Scientist: The target is a sigma factor from Alistipes megaguti: MYCPPPGFEEIYAKYKSYFVRIAMSYVWDRMAAEDIVTDSFVVFWTNRHDLDQRNIPTYIYTVIVRKCRNWLRDRVQHQRAHDTLQQTELRILEDS

The starting nanobody is: QVQLVESGGGLVQAGGSLTLSCVASGRTSSINIMGWFRQAPGKEREFVAAIRLSSGSTNYADSVKGRFTISRDDAKNTVYLQMNSLKPEETAVYYCAATRIPLISTEEEFYQYWGQGTQVTVSS

The predicted pose of the binder on its target:
């Protein structure tokens, strides 16, 4: 008897809390962590037919780490842009 | 890749003790968790114990708490399972397992590397 693999909602429910804990260790922002985990499960689901059913959690983990690192990089870039704008505004105020 | 080699299995009397060891080799710097599973004849493979290599944090199956101890060496490439007060129902093949995922799980699908297993036989 051939048993089909579990569906998206089943896998997501089983692993969500576990992977949110991992994402939180990188981003320290609950909403970002939950969004990253959700997006990572969507990536897994989209590519599932190209994967061996073994090591599904390892694949999801790899995607999560990549997205967490991207999120941190983007946040640093936004902070640098914000800091530059504040310094410009302070210079304008000092001239007046 | 990573290879895991178990040793220390054998025949022991009920109530006795045995120490298993597992040596990891290859690209071991990415491994975060090492642990042990066991499979008795005709049964599914089940979680026994695991240790987080970075912190030494451990987790045990309820059936072995207080009798089994998992530990690691300073090089973090080797883990040990000290098994005390062994019972005949603990006769099984014991497998070393490892993963890059940095949180302990009792589910075998979380472990990407597996040894060949070592037989433990507990006689009455």
């Amino acid at each position: 008897m051939y048993c089909p693999p579990p569906g998206f909602e089943e896998i997501y429910a089983k692993y969500k809390s576990y992977f949110v804990r991992i994402a939180m260790s990188y981003v320290w922002d609950r909403m970002a962590a939950e969004d990253i985990v959700t997006d990572s499960f969507v990536v897994f689901w989209t590519n599932r037919h190209d994967l061996d059913q073994r090591n599904i959690p390892t694949y999801i983990y790899t995607v999560i780490v990549r997205k967490c690192r991207n999120w941190l990089r983007d946040r640093v870039q936004h902070q640098r842009a914000h800091d530059t704008l504040q310094q410009t505004e302070l210079r304008i105020l000092e001239d007046s | 890749q990573v290879q895991l080699v178990e040793s220390g299995g054998g025949l022991v009397q009920a109530g006795g003790s045995l120490t298993l060891s597992c040596v990891a080799s290859g690209r071991t710097s990415s491994i975060n968790i090492m642990g042990w599973f066991r499979q008795a004849p005709g049964k599914e493979r089940e979680f026994v114990a695991a240790i987080r290599l970075s912190s030494g944090s451990t987790n045990y199956a309820d059936s072995v708490k207080g009798r089994f101890t998992i530990s690691r060496d300073d090089a973090k490439n080797t883990v040990y399972l000290q098994m005390n007060s062994l019972k005949p129902e603990e006769t099984a093949v014991y497998y070393c397992a490892a993963t890059r995922i940095p949180l302990i799980s009792t589910e075998e699908e979380f472990y990407q590397y597996w040894g060949q297993g070592t037989q433990v036989t507990v006689s009455s």

Colleague: All structures and binding changes here are computed predictions for each variant, not measurements.

Scientist: Numbering sequentially along each chain, what happens if the nanobody's serine 105, in CDR3, goes to isoleucine?

Colleague: That candidate ranks far worse. Ser105 rests against the target's Tyr18, and with isoleucine no reliable binding pose emerges. A larger, branched side chain may not fit there.

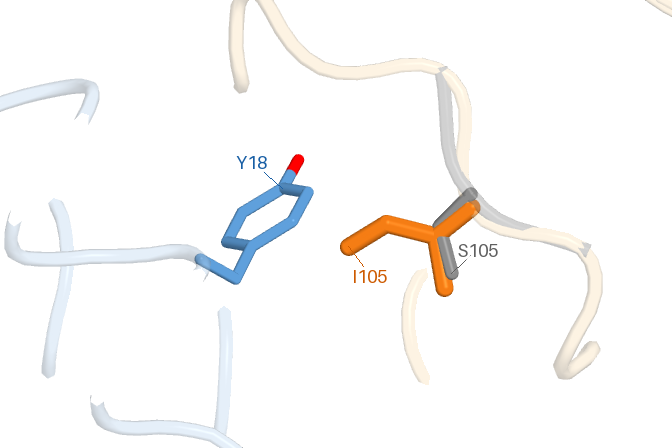
Serine 105 to isoleucine near the target's Tyr18, overlaid on the earlier pose, with the old side chain gray, the new orange and target residues blue. The close-ups each come from a single predicted structure, whose polar contacts are dashed; the text counts only contacts that most of the models share.

Scientist: And serine 105 to tyrosine?

Colleague: It is predicted to diminish binding sharply. A ring could in principle stack on the target's Tyr18, but the model cannot place this candidate with confidence. Bulk again seems unwelcome, so serine stays.

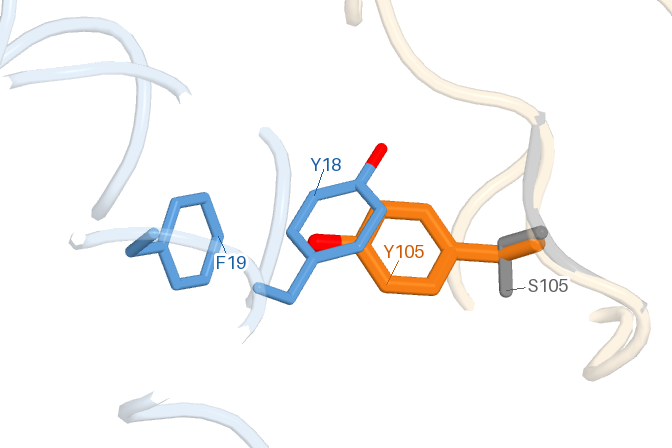
Serine 105 to tyrosine, overlaid on the earlier pose beside the target's Tyr18 and Phe19.

Scientist: What about glutamate 109 to lysine, also in CDR3?

Colleague: The mutation is expected to reduce affinity greatly. Glu109 forms a salt bridge with the target's Lys14, hydrogen-bonds to Tyr15 and lies against Pro57. Lysine gives no dependable pose, plausibly because it brings like charges together.

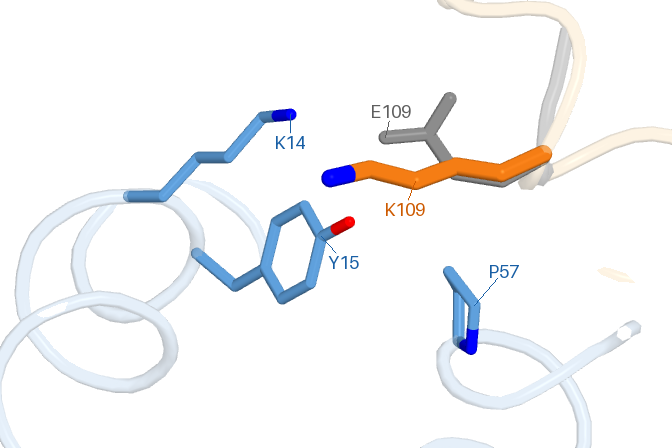
Glutamate 109 to lysine, overlaid on the earlier pose with the target's Lys14, Tyr15 and Pro57.

Scientist: Suppose glutamate 109 becomes leucine.

Colleague: That ranks better and becomes the template. Leucine gives up the salt bridge and hydrogen bond but keeps the contact with the target's Pro57, while the nanobody's Glu107 now settles against Tyr15. Nonpolar packing on the proline ring apparently outweighs the lost polar bonds.

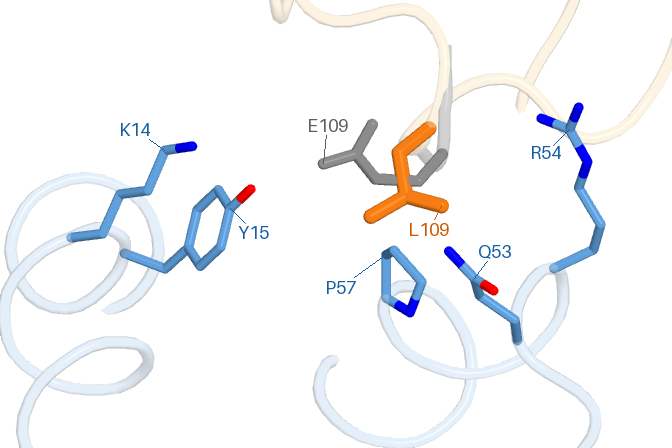
Glutamate 109 to leucine among the target's Lys14, Tyr15, Gln53, Arg54 and Pro57.

Scientist: On that template, how does the neighboring phenylalanine 110 to methionine fare?

Colleague: It is predicted to destabilize the complex. Methionine touches the same target residues as Phe110, namely Tyr15, Tyr18, Phe19 and Pro57, and the nanobody's Leu109 even gains Tyr15. Those contacts don't explain the decline, though a flexible chain may fill this aromatic pocket less well than a ring.

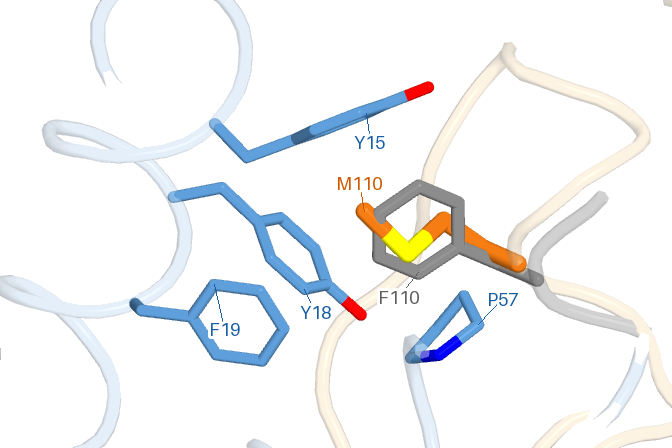
Phenylalanine 110 to methionine with the target's Tyr15, Tyr18, Phe19 and Pro57.

Scientist: What does arginine 100 to proline do, earlier in the loop?

Colleague: It ranks about the same, so the template keeps arginine. Arg100 hydrogen-bonds to the target's Thr62 in the starting design, but in the template it only grazes Thr58, Tyr61 and Thr62. Proline sits against Thr58 instead. Neither side chain seems to contribute much.

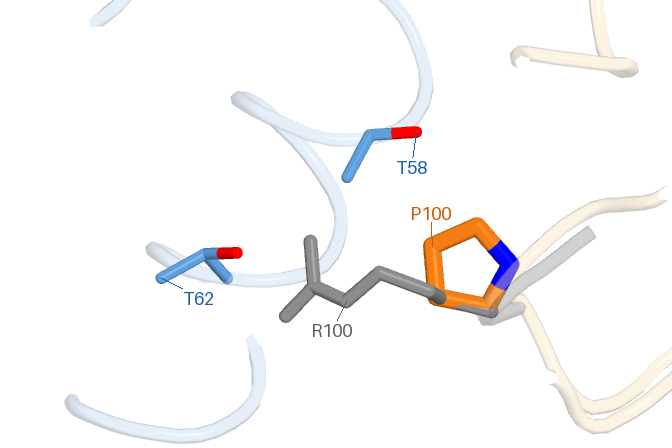
Arginine 100 to proline near the target's Thr58 and Thr62.

Scientist: How about serine 105 to methionine?

Colleague: Predicted binding is greatly diminished. Serine's contact with the target's Tyr18 gives way to no trustworthy pose at all. Branched, aromatic and flexible replacements all fare badly, which suggests that this position needs to stay small, or needs serine's hydroxyl.

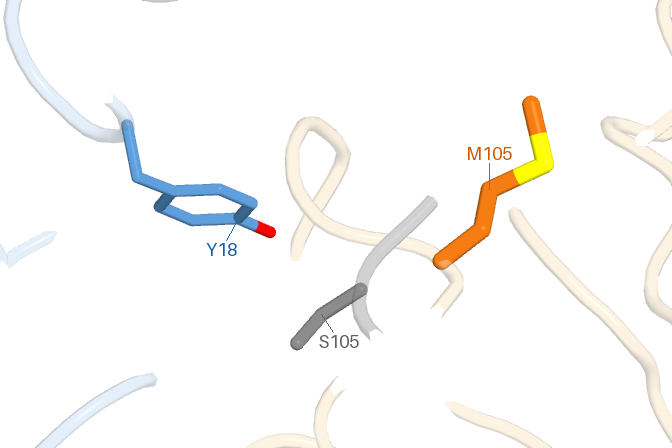
Serine 105 to methionine, overlaid on the earlier pose next to the target's Tyr18.

Scientist: And phenylalanine 110 to histidine?

Colleague: That candidate ranks worse. Histidine still meets the target's Tyr15, Tyr18 and Pro57 but loses Phe19. Its smaller, more polar ring probably fills the hydrophobic pocket less completely.

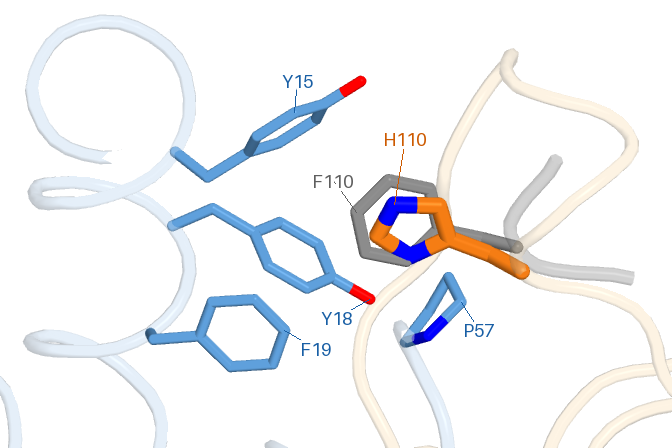
Phenylalanine 110 to histidine with the target's Tyr15, Tyr18, Phe19 and Pro57.

Scientist: What if glutamate 107, in the same loop, becomes methionine?

Colleague: Expect a large reduction in affinity. In the template, Glu107 both leans on the target's Tyr15 and hydrogen-bonds to it. With methionine the nanobody adopts a different pose, in which that residue merely brushes the target's Glu9 and Ala13. The hydrogen bond may help hold the loop in position.

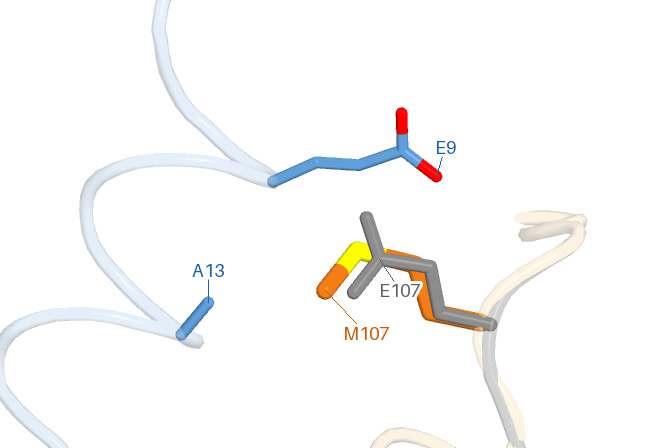
Glutamate 107 to methionine near the target's Glu9 and Ala13, with the old binder overlaid on the new pose.

Scientist: What comes of isoleucine 101 to tryptophan?

Colleague: It is predicted to destabilize the complex severely. Ile101 nestles among the target's Tyr18, Pro57, Thr58 and Tyr61, whereas tryptophan yields no convincing pose. Its double ring is likely too big for such an enclosed spot.

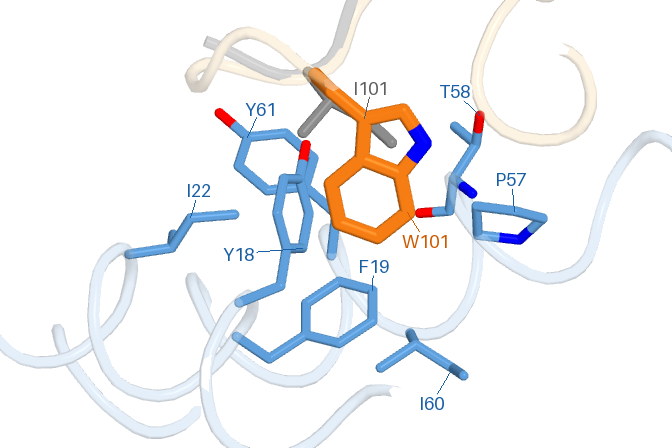
Isoleucine 101 to tryptophan, overlaid on the earlier pose amid target residues including Tyr18, Pro57, Thr58 and Tyr61.

Scientist: And leucine 103 to tyrosine?

Colleague: It ranks far below the template. Leu103 fits against the target's Tyr18, Arg21 and Ile22, and its backbone hydrogen-bonds to Tyr18. With tyrosine the model finds no secure placement. The longer, rigid side chain may push the backbone away from that bond.

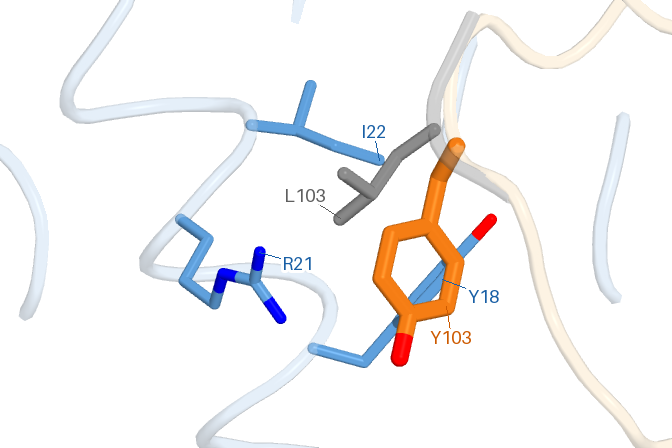
Leucine 103 to tyrosine, overlaid on the earlier pose with the target's Tyr18, Arg21 and Ile22.

Scientist: How does phenylalanine 110 to aspartate turn out?

Colleague: This mutation is expected to reduce affinity drastically. No credible pose remains to replace phenylalanine's packing with the target's Tyr15, Tyr18, Phe19 and Pro57. Burying a short, charged side chain among those rings is presumably costly.

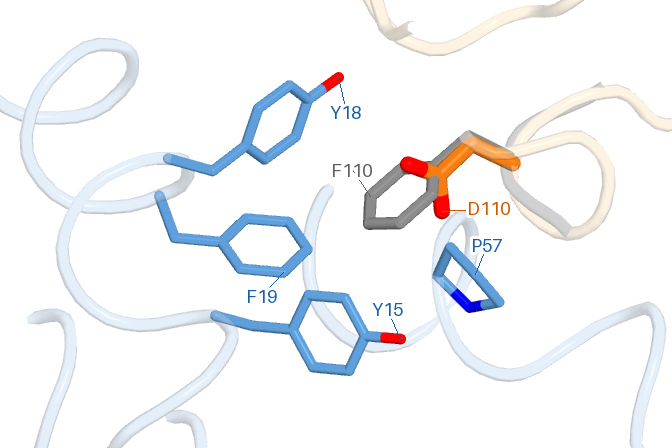
Phenylalanine 110 to aspartate, overlaid on the earlier pose with the target's Tyr15, Tyr18, Phe19 and Pro57.

Scientist: What about leucine 109 to glycine?

Colleague: The candidate ranks much worse. Glycine has no side chain to lay against the target's Pro57, and the pose becomes uncertain. It may also loosen the loop. So leucine's advantage seems to come from what it supplies, beyond simply removing glutamate's charge.

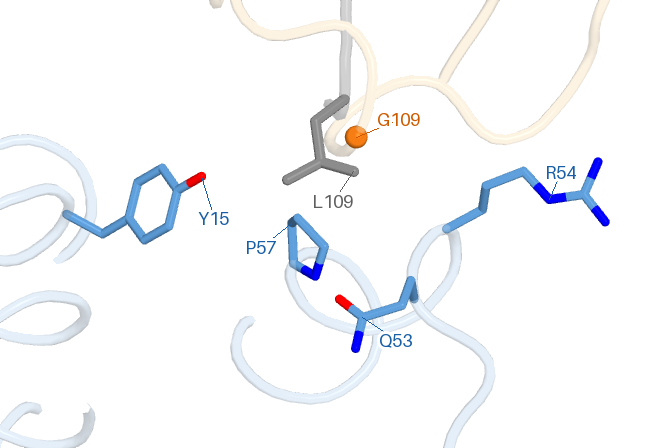
Leucine 109 to glycine near the target's Tyr15, Gln53, Arg54 and Pro57.

Scientist: Suppose proline 102, also in CDR3, becomes isoleucine.

Colleague: That is predicted to boost binding, and it becomes the template, with Leu109 retained. Pro102 touches only the target's Tyr61, while isoleucine keeps that contact and reaches Ile22. The nanobody's Leu109 also picks up the target's Arg54. The branched side chain probably covers hydrophobic surface that proline leaves open.

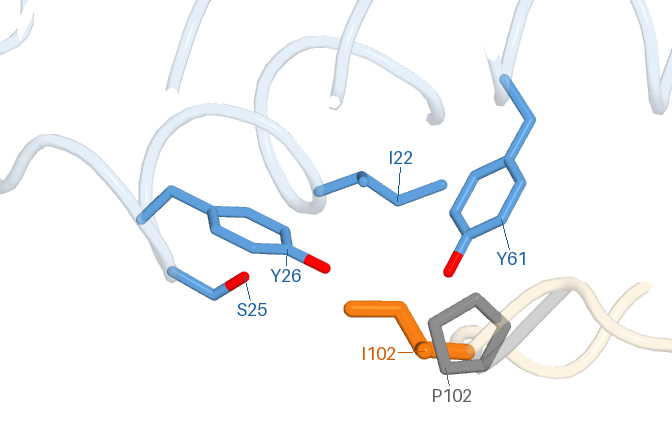
Proline 102 to isoleucine with the target's Ile22, Ser25, Tyr26 and Tyr61.

Scientist: And isoleucine 104 to leucine, further along the loop?

Colleague: It ranks far worse. Ile104 only skims the target's Tyr18, yet leucine leaves no reliable pose. The contacts don't account for this, although isoleucine's branching near the backbone might help shape the loop.

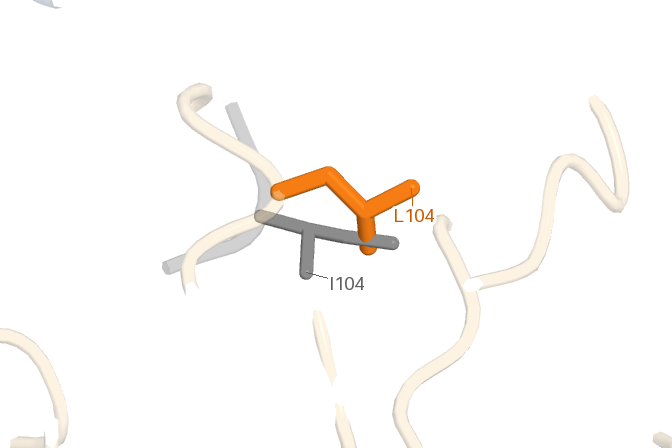
Isoleucine 104 to leucine, overlaid on the earlier pose, with no target residue close enough to be drawn.

Scientist: What does phenylalanine 110 to leucine do?

Colleague: A steep loss of binding is predicted. Leucine is hydrophobic, but it gives no firm pose in place of phenylalanine's fit against the target's Tyr15, Tyr18, Phe19 and Pro57. Since methionine, histidine and aspartate also fall short, the pocket seems to prefer a large, flat, nonpolar ring.

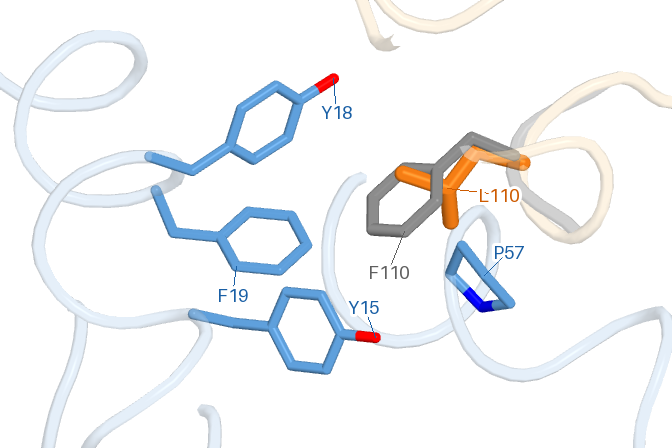
Phenylalanine 110 to leucine, overlaid on the earlier pose with the target's Tyr15, Tyr18, Phe19 and Pro57.

Scientist: Which design is best overall?

Colleague: The one carrying glutamate 109 to leucine and proline 102 to isoleucine. It ranks far better than the start, and its predicted interface is moderately confident. Its sequence is: QVQLVESGGGLVQAGGSLTLSCVASGRTSSINIMGWFRQAPGKEREFVAAIRLSSGSTNYADSVKGRFTISRDDAKNTVYLQMNSLKPEETAVYYCAATRIILISTEELFYQYWGQGTQVTVSS

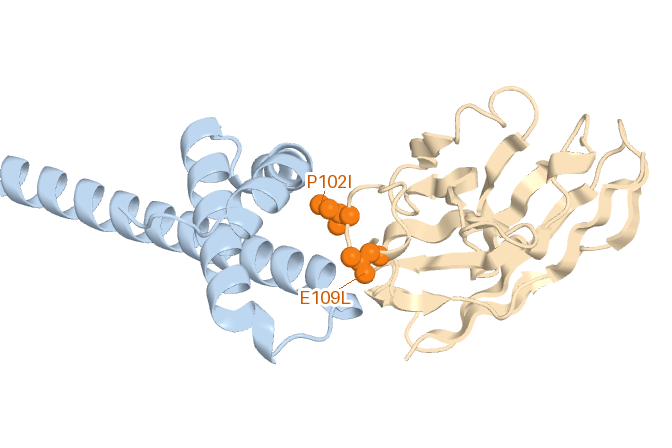
The whole final complex, with the target pale blue, the nanobody pale orange and the side chains that differ from the start as orange spheres.

Scientist: So what does this target want from a binder?

Colleague: The predictions favor a mostly hydrophobic CDR3 fitted closely to the target's helices. They favor phenylalanine at nanobody position 110, in the pocket of the target's Tyr15, Tyr18, Phe19 and Pro57. Medium-sized aliphatic side chains supply much of the rest: Ile101 amid the target's Tyr18, Pro57, Thr58 and Tyr61, Ile102 on Ile22 and Tyr61, Leu103 on Tyr18, Arg21 and Ile22, and Leu109 on Arg54 and Pro57. They also favor keeping the hydrogen bonds from the nanobody's Glu107 to the target's Tyr15 and from Leu103's backbone to Tyr18, along with a small serine at 105 and isoleucine at 104. Position 100 appears more tolerant. The predictions argue against large aromatics at 101 and 103, bulk at 105, methionine at 107, lysine or glycine at 109, and smaller or more polar substitutes at 110.